Substitutions in a nanobody against a bacterial glycosyl hydrolase family 32 domain protein

The target was a bacterial glycosyl hydrolase family 32 N-terminal domain-containing protein: MISWARYEGNPVVKVRPGGYDAEFCSDGKVFRDGDHWVMIYFGVGQGGAHIMAAFSRDLLHWTSHPEPLYKAGGHPRGLDKTYAHKVSLVYDPARDTLFMYYCAVGDQGRGICLLTDKPVPALHGGP

The starting nanobody, numbered sequentially like the target, was: QVQLQESGGGLVQAGGSLRLSCAASGNHSGIVEMGWYRQAPGKEREFVAGIISRFLRIYADSVKGRFTISRDNAKNTVYLQMNSLKPEDTAVYYCAVYPFPDHSPDAATIYWGQGTQVTVSS

A model of the two together, with the target as the first chain:
């Protein structure tokens, strides 16, 4: 039998009327960044599903950034026209680069797309 | 409590570049985000770019691919490199810092600089 304690302050991230997560917030993934934590989640609002970020110092109280980390429709070939959501993150220390994989939904179907926080350098001799 | 000093604004021709700087001083412990907003005459202030963490940079759609935000943590300074400038980028640019809320979500306050004018001529 697994025993869990329920946090009384749930939900820790709430929808924001008029925002990019006005309809719902989902699929939070948390990582530590120095003296604080970052949650990457997706929100639905403003005509799509978008990748959002929130931050916390205590893992309990979270503040969501008003702007999306990435809005649906950003891919030049329309691969994520409808949704950009369900994120998976990995940090590559060899490249000092964050890889953000996400489910992309567009007119021609769905697949997994990748964003990085900086250009992907060559394995050797790159900048 | 936090003082923000912007610099680097000015007049530039379309297609040109400018680099804005903002240094934070005073009681700046607990700052989560440093970033930039802008306000053109007769318009509301709008988000331009922000840097939340070592990796996470957020850009408004209108500047993506042209502007780059960076931060020097040792100097508590944020930079905005603005390339391929357009007349539409003409505005007063404000540095903003977004501290962690304490134990109250309603206590968050954005600290604003005085602004620096950027004018892009045709």

Nothing was measured at the bench, and all structures and effects on binding are computed predictions.

The first round introduced I52V/L56F in CDR2 and was predicted to strengthen binding. Binder L56 had rested against target V38 and L69, and the phenylalanine extended that contact to F31, I40 and L98. The smaller V52 kept its contact with target H65 and added target F55. An aromatic ring plausibly filled this hydrophobic strand surface better than leucine, although neither substitution was tested alone. The pair became the running best.

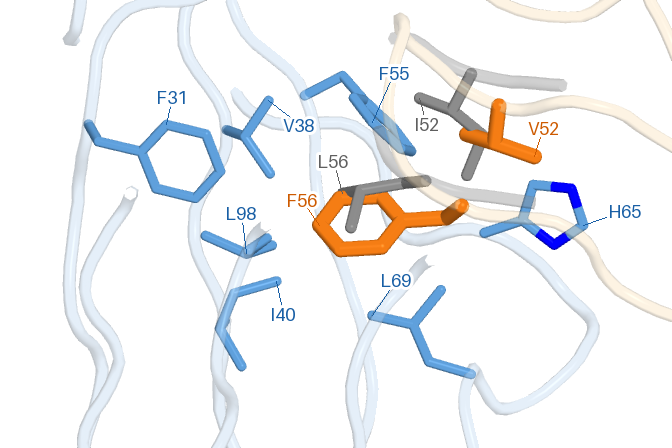
I52V/L56F with target F31, V38, I40, F55, H65, L69 and L98, showing old side chains in gray, new ones in orange and target residues in blue. In every panel, a dashed line is a polar contact in that particular model; some don't hold up in repeat predictions, and the text doesn't count them.

R57W/P101I, spanning CDR2 and CDR3, greatly underperformed the running best in silico and was dropped. Binder R57 had hydrogen-bonded to the backbone of target D117, and binder P101 had lain against target T63. The variant could not be placed reliably on the target. Either the bulky tryptophan or the loss of proline's restraint on the loop could have been responsible.

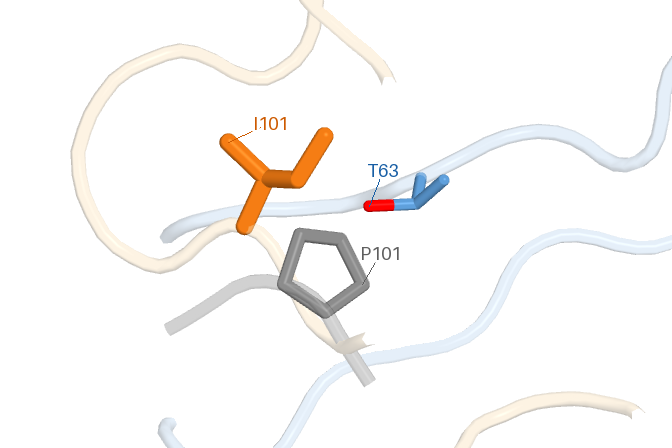
P101I with target T63.

With D106T in CDR3, predicted affinity was essentially unchanged, and the running best stood. Neither aspartate nor threonine made a lasting contact with the target, which probably explains why the charge could be removed with so little effect.

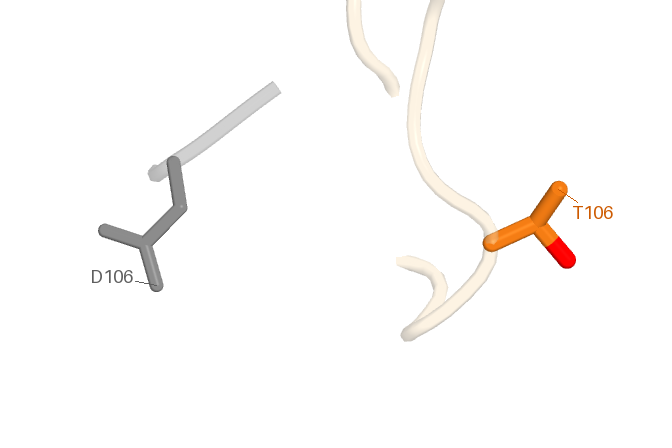
D106T, with the old binder laid onto the new pose and no target residue near enough to draw.

F56K was predicted to impair binding severely and was discarded. The CDR2 phenylalanine had covered target F31, V38, I40, L69 and L98, whereas the lysine variant had no dependable pose. These nonpolar side chains offer nothing to compensate a buried charge, so the result suggested that position 56 needed a hydrophobic residue.

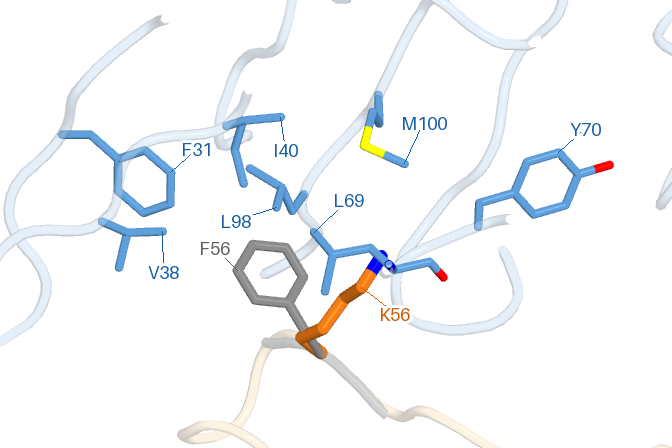
F56K laid onto the earlier design's pose, with target F31, V38, I40, L69, Y70, L98 and M100.

R57T/H103R left predicted binding about where it had been and was not retained. Binder R57 gave up its hydrogen bond to the target D117 backbone, and binder H103 its hydrogen bond and packing with target D58. Neither replacement found a steady partner. Both polar contacts therefore seemed dispensable, and the loss of arginine alone was an unlikely explanation for the second round.

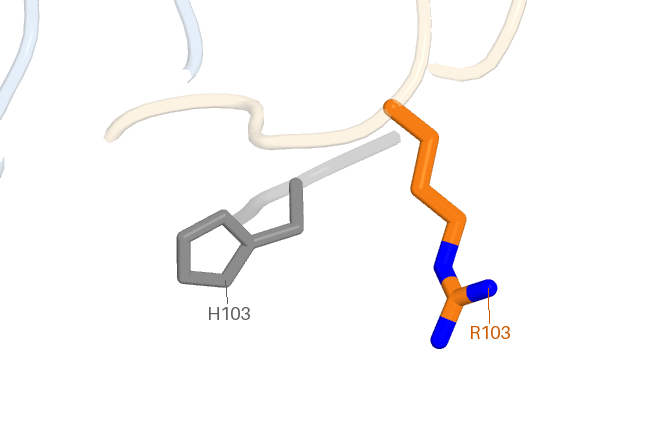
H103R, with the old binder laid onto the new pose and no target residue within drawing range.

Predicted affinity was lower for S53V/F100D, which was set aside. In CDR2, S53 traded a hydrogen bond to target H36 for valine packing against target F55. In CDR3, F100 had lain across target F55, S56 and R57, but the aspartate made no persistent contact. Binder F56 also lost target F31, and binder P101 lost target T63. The cost could not be assigned to either substitution.

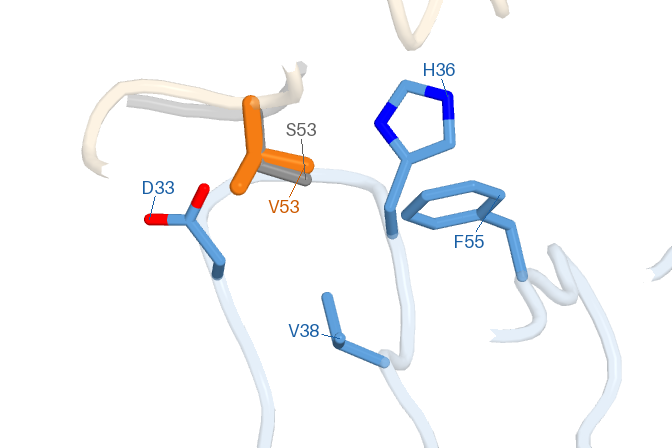
S53V with target D33, H36, V38 and F55.

R54T/F100S was predicted to weaken binding sharply, and the running best was kept. Binder R54 had engaged target D33 through packing, a salt bridge and a backbone hydrogen bond, while binder F100 had covered target F55, S56 and R57. With small polar residues at both positions, no convincing complex emerged. Threonine cannot replace arginine's charge or reach, which may have mattered, but the two effects were not separated.

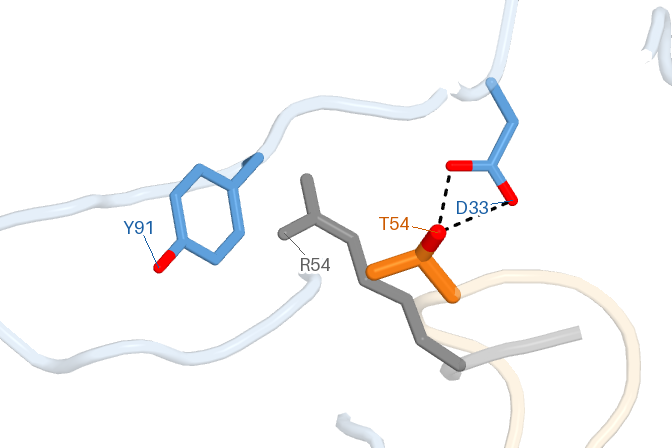
R54T with target D33 and Y91.

The CDR1 substitution E33S outperformed the running best in silico and was carried forward. Serine preserved both the hydrogen bond and the packing that glutamate had made with target H65. Elsewhere, binder Y37 gained a hydrogen bond to target E67, binder S29 made a backbone hydrogen bond to target R57, and binder V52 reached target L69. A short, neutral side chain may have let the nanobody settle closer to this loop, with less repulsion from its acidic E67.

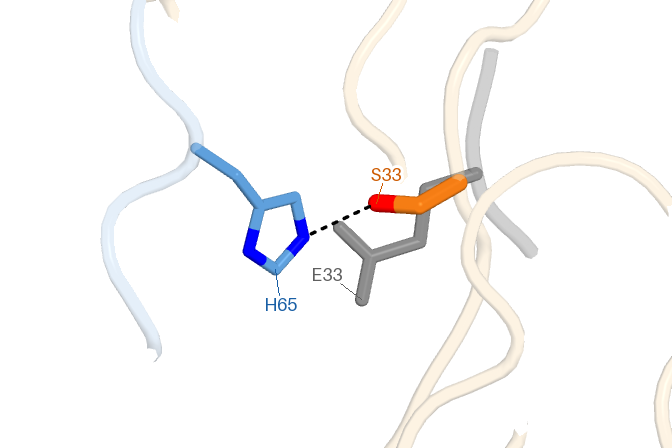
E33S with target H65.

S53V/F100H was predicted to improve binding and became the running best. Binder S53 had by then only grazed target D33 and V38, whereas valine packed against target F55. Binder H100 kept none of phenylalanine's steady contacts with target H36, F55, S56 and R57. However, binder R54 gained a salt bridge to target D96, and binder V32 met target H36. The same valine had accompanied a predicted loss in the sixth round, so the difference presumably lay in histidine rather than aspartate at position 100, in the intervening E33S, or in both.

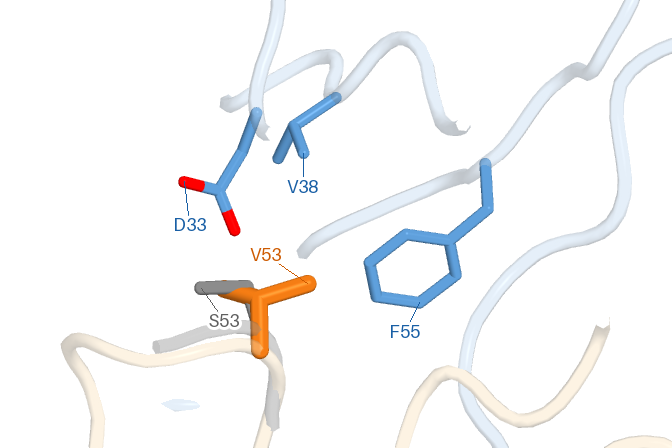
S53V with target D33, V38 and F55.

For Y98E in CDR3, predicted affinity was far lower, and tyrosine was retained. Its ring had lain along target T63, H65 and P66, and it had hydrogen-bonded to the backbone of target S64. Glutamate only brushed this loop. Binder Y37 also lost its bond to target E67, and binder I110 lost target P66. A flexible acid was apparently a poor replacement for a broad ring supporting this edge of the interface.

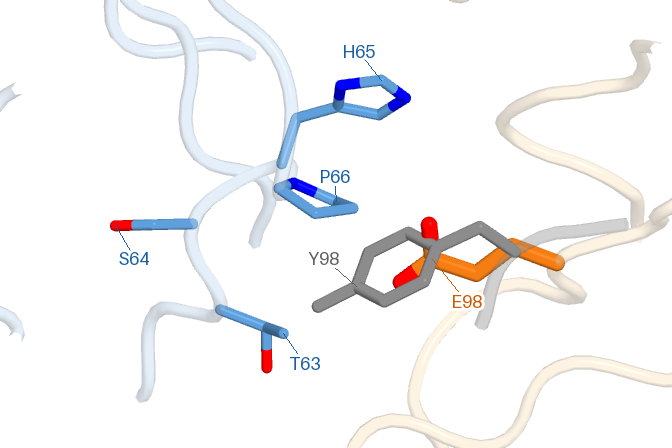
Y98E with target T63, S64, H65 and P66.

V32F/F55L underperformed by a wide margin in silico and was rejected. In CDR1, the larger F32 contacted target A54, F55 and H65, where valine had touched target H36 and F55. In CDR2, binder F55 had spanned target F31, Y91, L98 and D117, but leucine held only L98. The salt bridge from binder R54 to target D96 disappeared too. Lost aromatic coverage was a likely cause, though the bulk at position 32 may have contributed.

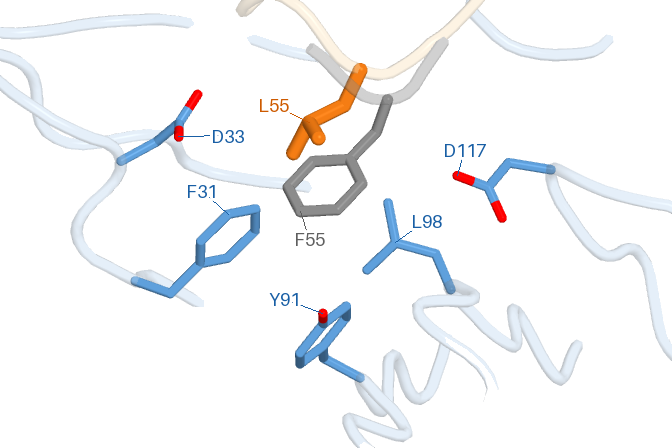
F55L with target F31, D33, Y91, L98 and D117.

F55R was predicted to weaken binding and was not adopted. Arginine stayed against target Y91 and formed a salt bridge with target D117, but it lost the phenylalanine's contacts with target F31 and L98. Its neighbor, binder R54, lost its salt bridges to target D33 and D96. The new ion pair evidently did not repay the lost hydrophobic packing and the disturbance next door.

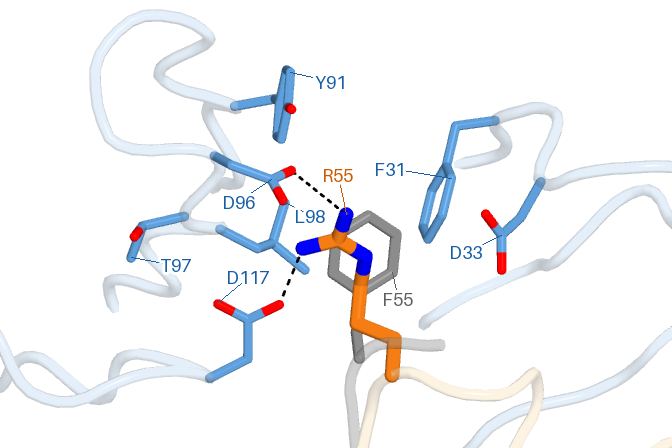
F55R with target F31, D33, Y91, D96, T97, L98 and D117.

The double substitution F55L/F56L was predicted to impair binding heavily, leaving the running best in place. Binder L55 left target F31, Y91, L98 and D117 for packing and a backbone hydrogen bond with target D33. Binder L56 kept target L69 but lost I40 and L98, and binder V53 came away from target F55. Since leucine is also nonpolar, this surface seemed to call for the size and flat shape of the rings as well as their hydrophobicity.

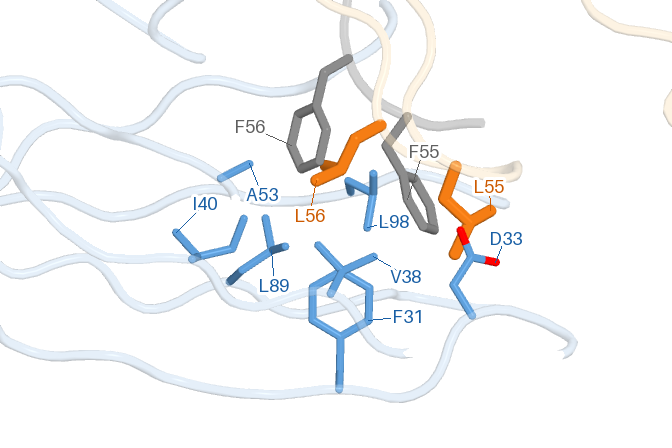
F55L/F56L with target F31, D33, V38, I40, A53, L89 and L98.

Predicted affinity was much lower with R54M/Y98F, which was also discarded. Methionine scarcely reached target D33 and could not reproduce the arginine's salt bridges to D33 and D96, although it removed a positive charge from beside target K118. Binder F98 still packed on target T63, H65 and P66 and added target F55, but it had no hydroxyl to bond with the target S64 backbone. Either polar loss could have been costly. As in the seventh round, R54 was not changed alone.

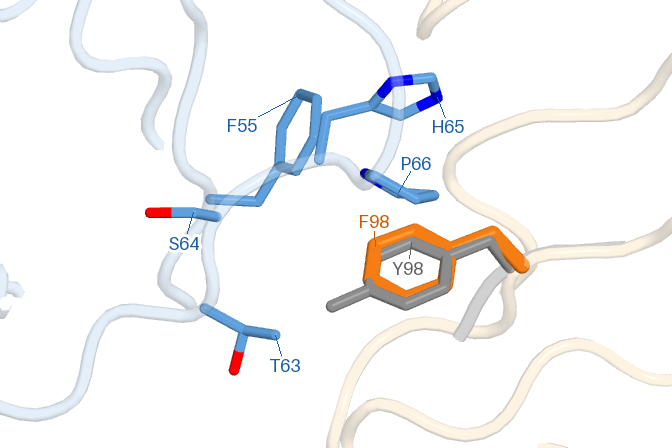
Y98F with target F55, T63, S64, H65 and P66.

I31V/V53S underperformed the running best in silico and was not kept. In CDR1, I31 had made only glancing contact with target H36, and valine made no steady contact. Restoring serine at binder position 53 exchanged packing on target F55 for a hydrogen bond to target D33. Binder R54 gained hydrogen bonds to target D33 and Y91, yet these did not compensate. The result was consistent with a preference for valine at position 53 in this background, though I31V may have shared the cost.

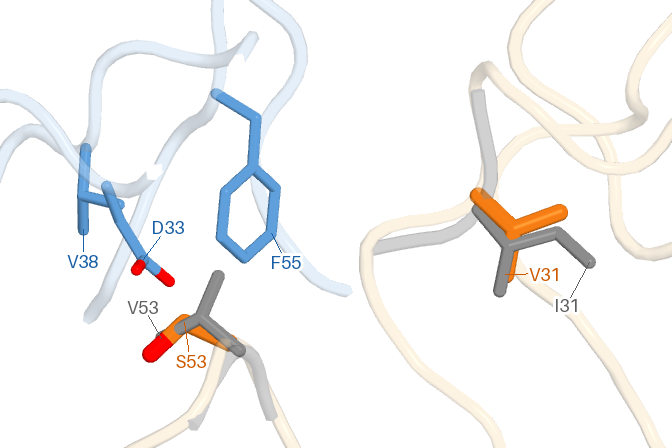
I31V/V53S with target D33, V38 and F55.

The best design overall came from the ninth round and carried E33S/I52V/S53V/L56F/F100H. It far outperformed the starting nanobody in silico, and its interface was modelled with confidence. Its sequence was: QVQLQESGGGLVQAGGSLRLSCAASGNHSGIVSMGWYRQAPGKEREFVAGIVVRFFRIYADSVKGRFTISRDNAKNTVYLQMNSLKPEDTAVYYCAVYPHPDHSPDAATIYWGQGTQVTVSS

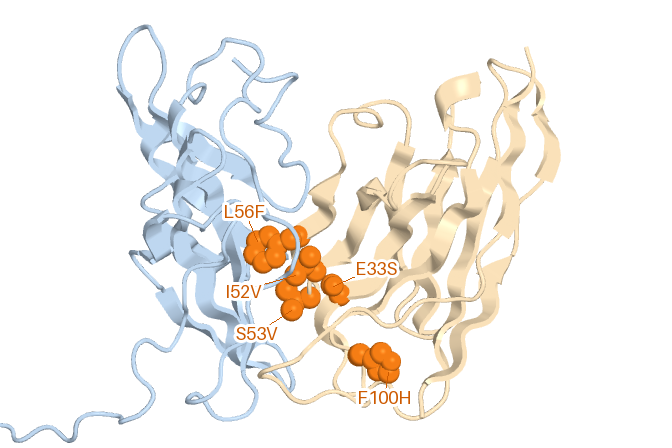
The final complex, with the target in pale blue, the binder in pale orange and side chains that differ from the start as orange spheres.

The predictions favored a binder that laid an aromatic CDR2 over the target's hydrophobic strand surface, with binder F55 against target F31, Y91 and L98, and binder F56 against target I40, L69 and L98. Beside these rings, the best design placed small nonpolar valines at positions 32, 52 and 53 around target F55, and paired binder R54 with target D33 and D96. Along the target loop from T63 to E67, the predictions favored tyrosine at binder position 98 and a small, neutral hydrogen-bonding residue at position 33, supported by framework Y37.

They disfavored a positive charge at binder position 55 or 56 and an acid at position 33 or 98. Variants that reduced either CDR2 ring to leucine or removed R54 also fared poorly, though always with a second substitution present. Binder positions 57, 103 and 106 tolerated the polar replacements tried, and position 100 did not need a steady target contact. Overall, the predictions favored keeping the aromatic packing intact over trading it for an extra salt bridge or hydrogen bond.